# Substitutions in a minibinder against SinR

The target was the bacterial HTH-type transcriptional regulator SinR.

Target sequence: MGWDTGVTVATPLGDKIRRLRREQKLSLDALAAAAGMSKSYLWELENNDDANPTMEKLASIAAVLNVTPEFLAHNELADQPEDAFDKAFFRNYKTLKPETKHQLLEILKTLKKTQG

Starting minibinder sequence: MPLPIIFDYVARMLFYALRRKSPGTRERVVRDVAPRLFRVALEQLGGPGAEAEARRLVRGFERSYRRREAEDAAQ

Predicted structure:
Amino acid sequence: MGWDTGVTVATPLGDKIRRLRREQKLSLDALAAAAGMSKSYLWELENNDDANPTMEKLASIAAVLNVTPEFLAHNELADQPEDAFDKAFFRNYKTLKPETKHQLLEILKTLKKTQG
Amino acid sequence: MPLPIIFDYVARMLFYALRRKSPGTRERVVRDVAPRLFRVALEQLGGPGAEAEARRLVRGFERSYRRREAEDAAQ
Repeated sequence: MGWDTGVTVATPLGDKIRRLRREQKLSLDALAAAAGMSKSYLWELENNDDANPTMEKLASIAAVLNVTPEFLAHNELADQPEDAFDKAFFRNYKTLKPETKHQLLEILKTLKKTQG
Repeated sequence: MPLPIIFDYVARMLFYALRRKSPGTRERVVRDVAPRLFRVALEQLGGPGAEAEARRLVRGFERSYRRREAEDAAQ
């Protein structure tokens, strides 16, 4: 039986590193060199959902990206920006069966009315 | 699997909808929503093991809701 993890999101760490690197217009190669690690190791951090680097590695990357190691390591549950949260929901909602979509929307409509 | 993310979103929406309600009301509404989410999960999953997985998903929803309550109380 083929193994499909079912997890649709990249890790917060990999996404943060890639976004910050691109915002600073650093190539993967340039960040790896500046942080003292191989290009392939950094690629793995950005793209492997299971990557779990040491705090020493995180600190090296954080220093180059001008953030704290705690910001990179911050892995708190569901603390994404509201817009990102809605996007993740709708990406997953699209994959549901039509009947399931309808039932879920009715639940959500009820919850929104309760917010009053 | 889309359902864990979706159920976490529902827990978030429910938390904000119930934020100013009494503890009794909050408990009653969570109890009412959980069976509906269970049915959503059963319908989406289908097949052998769907019931066990649906129960796991609903427990995850309840944990996500409780976590948000605890975080709010600490602010």

Every structure and every effect on binding described here was predicted by a computational model, not measured.

## E43T

With E43T, the design was more likely to bind, by the model. In binder helix 2, E43 had offered only a backbone hydrogen bond to target K97. Threonine packed against target E99 and Q103 and hydrogen-bonded to Q103, while binder M13 gained contact with target L108. A short, neutral side chain may sit more comfortably than a carboxylate beside E99. This mutant became the template, the best design so far and the base for further substitutions.

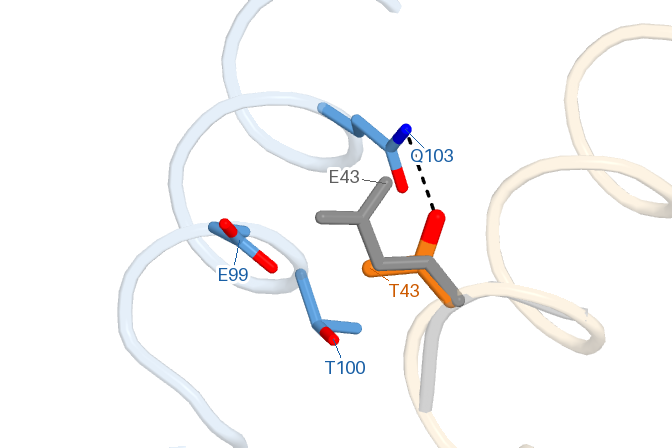
E43T by target E99, T100 and Q103, with the old binder laid onto the new pose, the old side chain gray, the new one orange and target residues blue. In every panel, a dashed line is a polar contact in that particular model; some don't hold up in repeat predictions, and the text doesn't count them.

## Q44M

Q44M was expected to give a far weaker binder and was dropped. Q44, in binder helix 2, had rested against target L96, K97 and T100, hydrogen-bonding to T100 and the K97 backbone. The mutant could not be placed reliably on the target. Methionine has similar reach but lacks the amide, so the side-chain hydrogen bonds were probably what mattered.

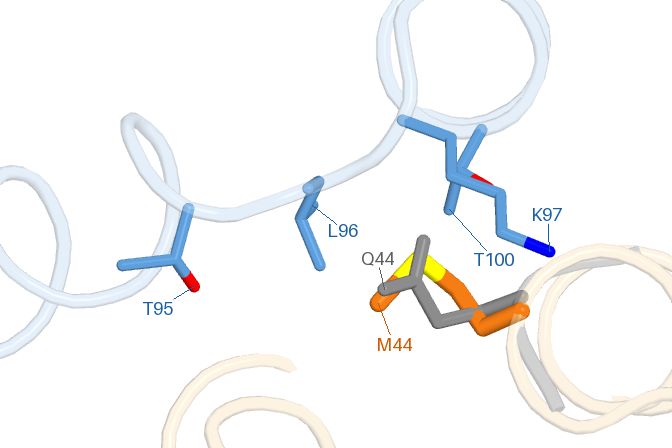
Q44M laid onto the earlier pose, near target T95, L96, K97 and T100.

## I6V and M13E

Together, I6V and M13E raised the modelled likelihood of binding, and both entered the template. In binder helix 1, V6 kept contact with target F89, N92 and L104 but gave up Y93 and L96. E13 stayed against target L108 without methionine's reach to target V9 and L111. Elsewhere, binder R12 gained a salt bridge to target D86, binder Y9 lost its hydrogen bond to D86, and binder A17 met target L111. The gains may have outweighed the losses, but neither substitution could be credited alone.

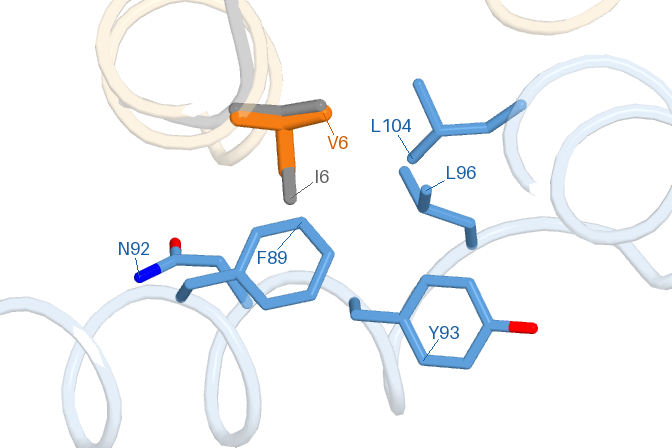
I6V among target F89, N92, Y93, L96 and L104.

## I5L

The I5L mutant was less likely to bind, by the model, so I5 stayed. Isoleucine in binder helix 1 had touched target A88 and N92, whereas leucine reached only N92. Since the two are isomers, the position of the branch probably determined the fit against A88.

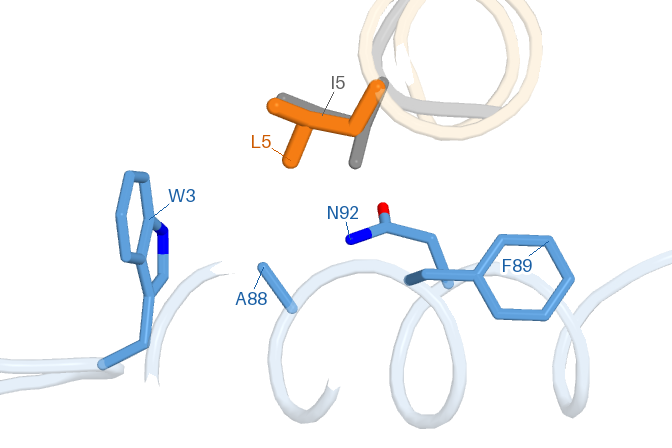
I5L beside target W3, A88, F89 and N92.

## Y9M

Y9M made binding far less likely in the model and was rejected. The tyrosine in binder helix 1 had lain against target F85, D86, F89 and L108, and no dependable arrangement of the complex emerged without it. A flexible methionine was presumably a poor replacement for a broad ring among the target's phenylalanines.

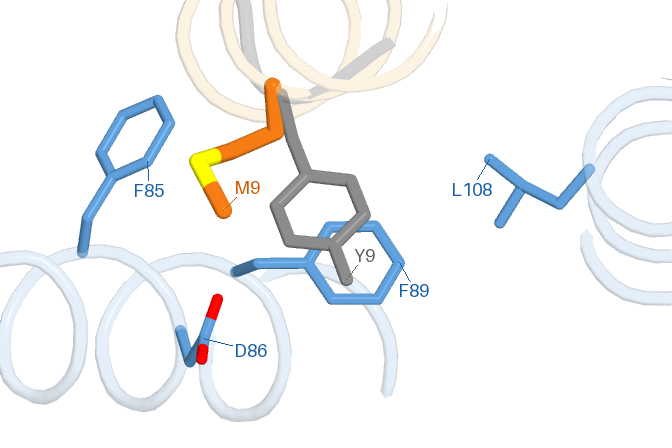
Y9M laid onto the earlier pose, with target F85, D86, F89 and L108.

## L14V

L14V left the expected binding strength about the same, and the template kept leucine. Either side chain at this helix 1 position touched target L111, suggesting that the contact did not need leucine's full length.

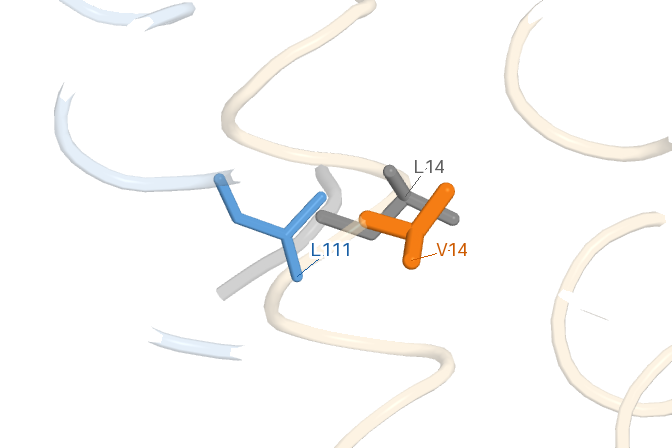
L14V next to target L111.

## L14A and S64N

The mutant carrying L14A and S64N was expected to be a stronger binder and became the template. Binder A14 still touched target L111, while position 64, in helix 3, had no lasting target contact before or after. Binder A17 gained contact with target Q115, and binder K21 settled against target T114, hydrogen-bonding to its backbone. The smaller alanine may have let this end of helix 1 approach more closely, although its effect was not separated from that of S64N.

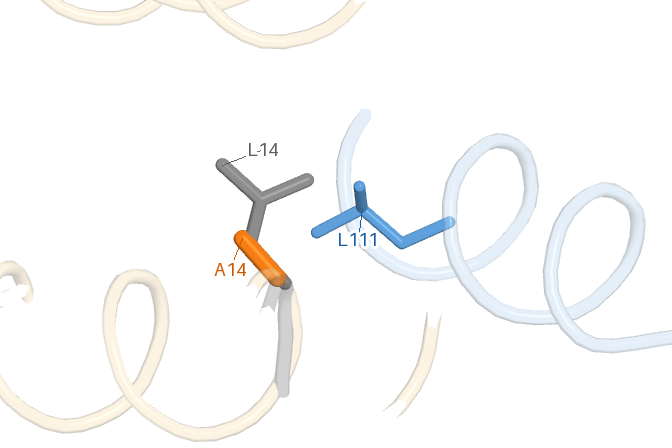
L14A by target L111, with the old binder laid onto the new pose.

## A17Y and V40S

Combining A17Y with V40S produced a far weaker predicted binder, and neither was kept. In the template, A17 of helix 1 had fitted against target L111 and Q115, and V40 of helix 2 against target Q103. The model found no trustworthy placement for the mutant. Tyrosine may have crowded a tight site, serine may have removed useful nonpolar surface, or both.

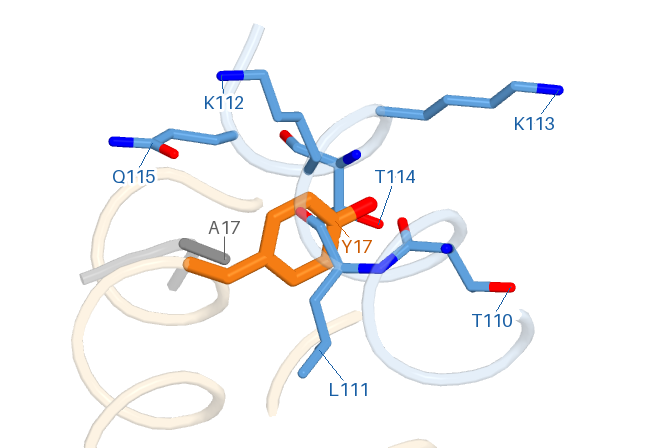
A17Y laid onto the earlier pose, alongside target T110 through Q115.

## M1S

After M1S, the design was more likely to bind, by the model, and the serine was carried forward. The binder's first residue, in a loop, only grazed target N92 as either methionine or serine. The contacts did not explain the improvement.

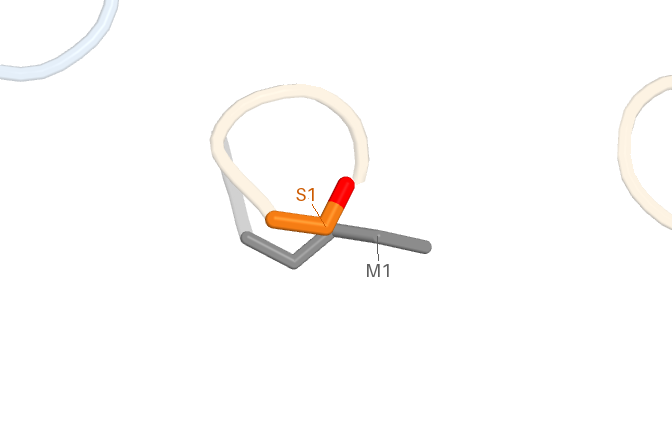
M1S with the old binder laid onto the new pose and no target residue near enough to draw.

## L18F

L18F lowered the modelled likelihood of binding and was set aside. Leucine in binder helix 1 had only brushed target T114, whereas phenylalanine packed against it. The binder shifted, bringing its A17 against T114 while its K21 lost both packing and the backbone hydrogen bond there. The larger ring seemed to win its contact at the expense of a better arrangement.

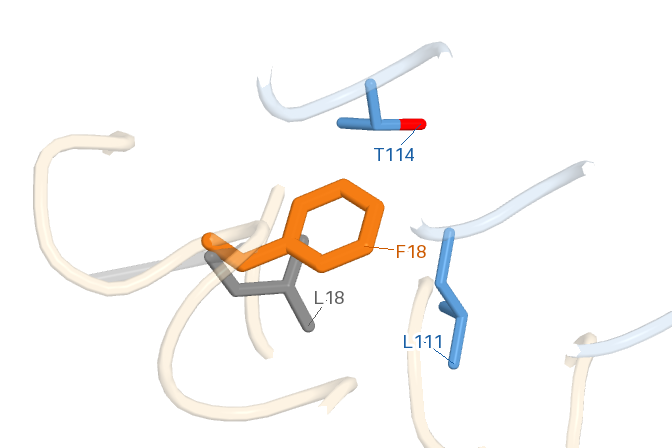
L18F near target L111 and T114, with the old binder laid onto the new pose.

## R39L

The R39L mutant was expected to be a weaker binder, so R39 remained. In binder helix 2, leucine packed against target Q103, which arginine had scarcely reached. That added contact did not account for the decline, though a charged residue may simply suit the edge of the interface better.

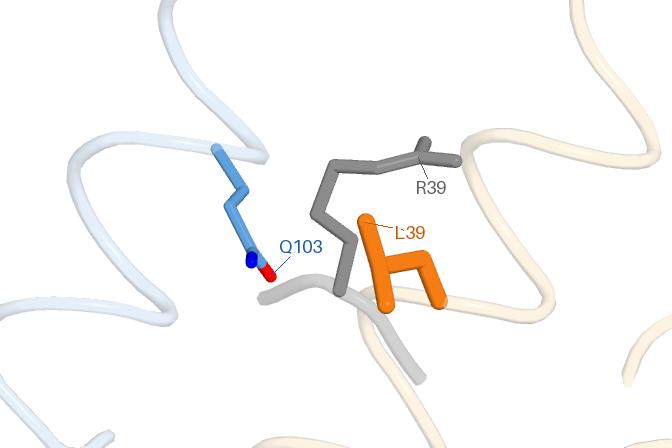
R39L beside target Q103.

## R19M

With R19M, binding was about as likely as before, by the model, and the template was unchanged. Neither side chain at this helix 1 position made persistent contact with the target, consistent with the neutral outcome.

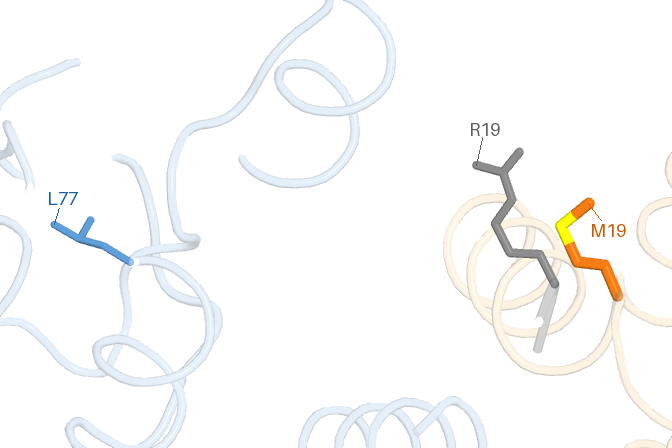
R19M with target L77.

## V40D

V40D left the design far less likely to bind, by the model, and was discarded. Valine in binder helix 2 had packed against target Q103, but aspartate held no stable contact and the binder moved. Binder V6 and V10 picked up target L96 and L108, respectively, and binder E13 formed a salt bridge with target K112. However, binder A14 and A17 both lost target L111, and A17 also lost Q115. The cost of burying a charge where valine had sat probably drove the rearrangement.

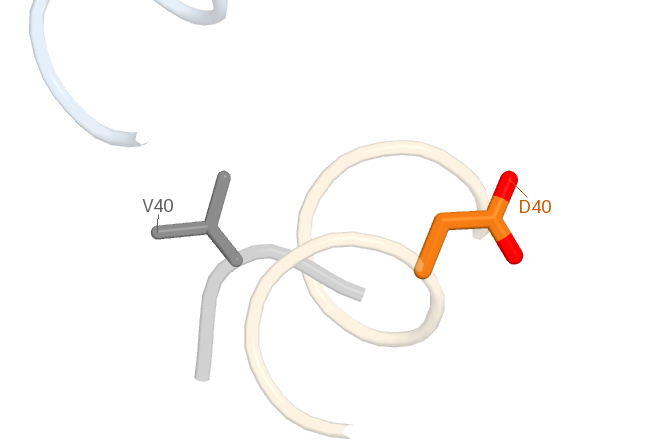
V40D with the old binder laid onto the new pose and no target residue within drawing range.

## Y9P and T43N

Y9P paired with T43N was expected to bind far more weakly, and the template stood. Binder Y9 had packed against target F85, F89 and L108. Binder T43 had touched target E99 and Q103, with a hydrogen bond to Q103 and a backbone hydrogen bond to K97. The mutant's position on the target could not be predicted with confidence. Proline removes the aromatic ring and tends to break helices, making it the likelier cause given Y9M, but T43N was not tested alone.

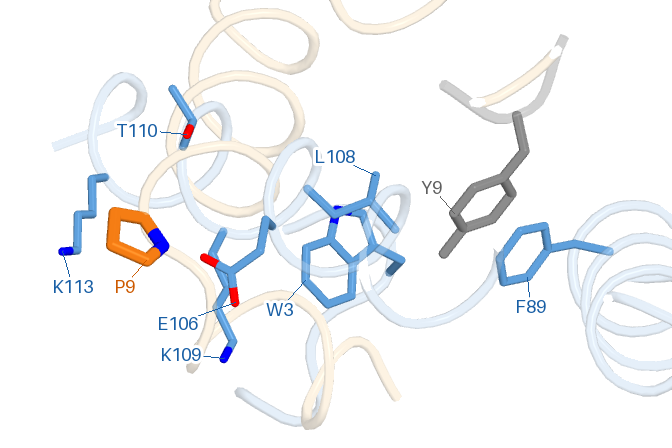
Y9P laid onto the earlier pose, with target residues including W3, F89 and L108.

## P2I and Y9W

The P2I and Y9W mutant was less likely to bind, by the model, and was not retained. In binder helix 1, I2 touched target N92 and L96 just as proline had. W9 preserved packing against target F85, F89 and L108 and added a hydrogen bond to D86. Yet binder I5 and V6 lost target N92, and binder E13 lost target L108. The bulkier indole may have eased its neighbors away from the target, though P2I could also have contributed.

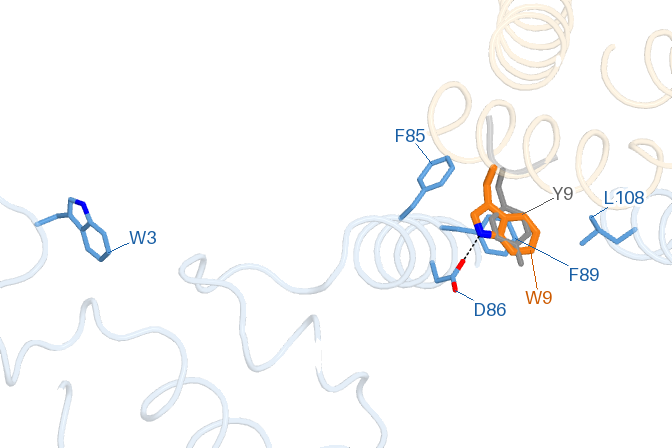
Y9W among target W3, F85, D86, F89 and L108.

## R12Y and R36M

Introducing R12Y and R36M gave a weaker expected binder, so both arginines stayed. In binder helix 1, Y12 still touched target F85 but could not make the salt bridge to D86. In helix 2, M36 still touched target I107 but lost the hydrogen bonds to T110 and the E106 backbone. Binder Y9 also lost target L108. Packing alone apparently could not replace the arginines' polar interactions, although the share of each was unresolved.

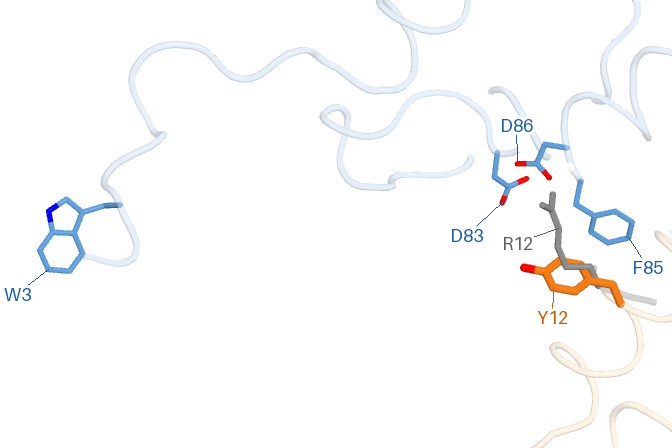
R12Y near target W3, D83, F85 and D86.

## E13I and R20H

E13I with R20H made the design less likely to bind, by the model, and both were dropped. In binder helix 1, I13 added target L111 to the existing L108 contact, while H20, in a loop, lost arginine's faint touch on target G116. Binder D8 lost target F85, and binder Y9 lost target L108. Those losses may have outweighed the extra nonpolar contact, but could not be assigned to either substitution.

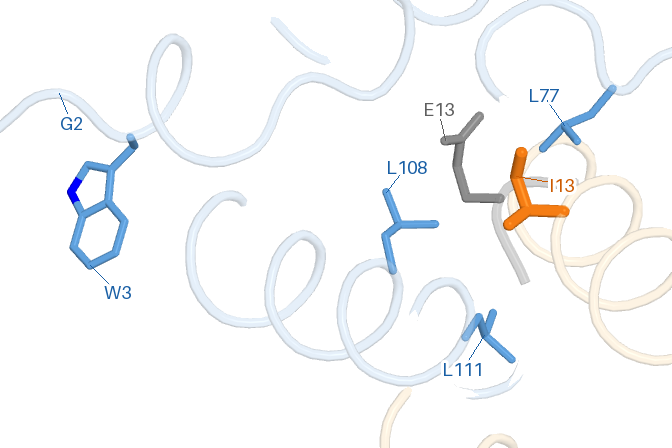
E13I with target G2, W3, L77, L108 and L111.

## V6G

The V6G mutant was expected to be a far weaker binder and was rejected. Valine in binder helix 1 had nestled against target F89, N92 and L104. Glycine merely skimmed F89, and binder I5 lost target A88. Removing the side chain probably left a cavity and loosened the helix.

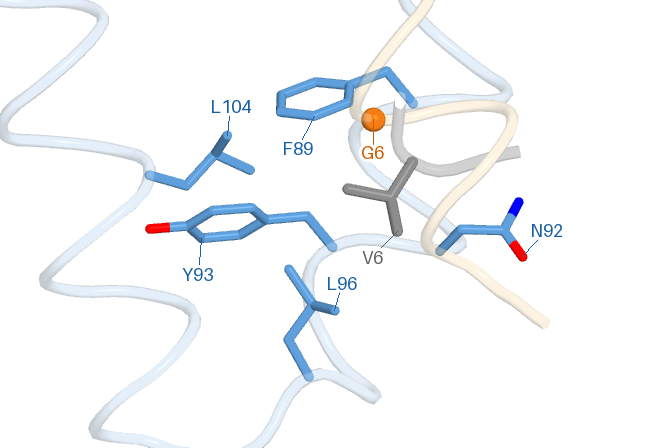
V6G facing target F89, N92, Y93, L96 and L104.

## L37A

L37A reduced the likelihood of binding, by the model, so leucine was kept. L37, in binder helix 2, had packed against target I107, which alanine hardly reached. This site appeared to need a longer nonpolar side chain.

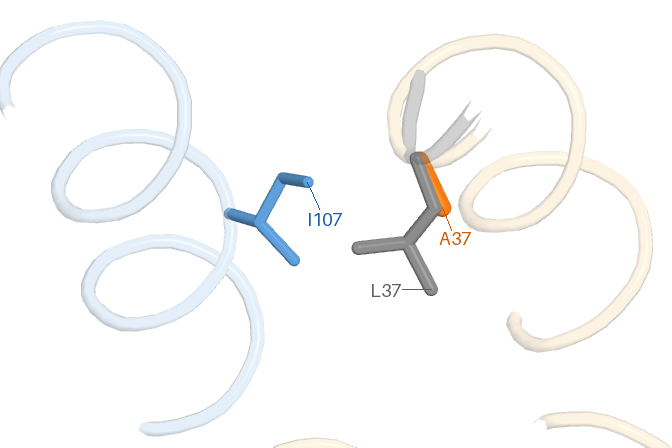
L37A by target I107, with the old binder laid onto the new pose.

## The final design

The best design was the template established with M1S, carrying M1S, I6V, M13E, L14A, E43T and S64N. By the model, it was far more likely to bind than the starting design, and its interface was predicted with confidence.

Final sequence: SPLPIVFDYVAREAFYALRRKSPGTRERVVRDVAPRLFRVALTQLGGPGAEAEARRLVRGFERNYRRREAEDAAQ

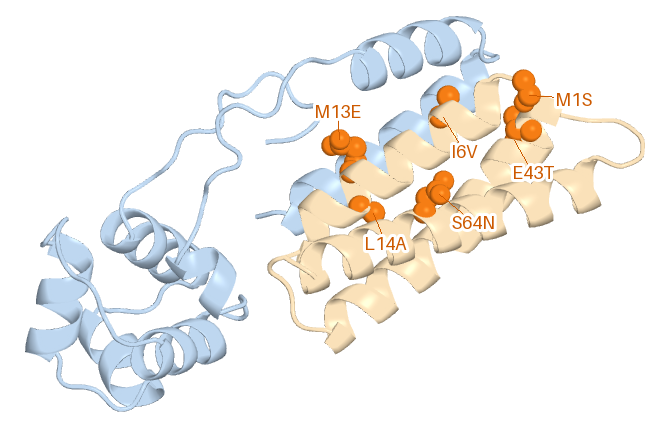
The final complex, with the target pale blue, the binder pale orange and side chains that differ from the start as orange spheres.

## What the predictions favored against SinR

On binder helix 1, the predictions favored tyrosine at position 9 against target F85, F89 and L108, supported by the β-branched nonpolar residues I5 and V6. Alanine sufficed at binder positions 14 and 17, facing target L111, in an arrangement that let binder K21 reach the backbone of target T114.

On binder helix 2, they favored nonpolar V40 and L37 against target Q103 and I107, respectively. Beside these, T43 hydrogen-bonded to target Q103, and the Q44 amide to target T100 and the K97 backbone. Binder R12 and R36, tested only together, were best kept for their polar links to target D86, E106 and T110.

The predictions argued most strongly against losing the binder's Y9 ring or Q44 amide, emptying position 6, or placing aspartate at position 40. Extra bulk at position 18 was also disfavored, and possibly at 9 and 17, where it came with other substitutions. A new hydrophobic contact was not enough on its own, particularly when established contacts disappeared with it.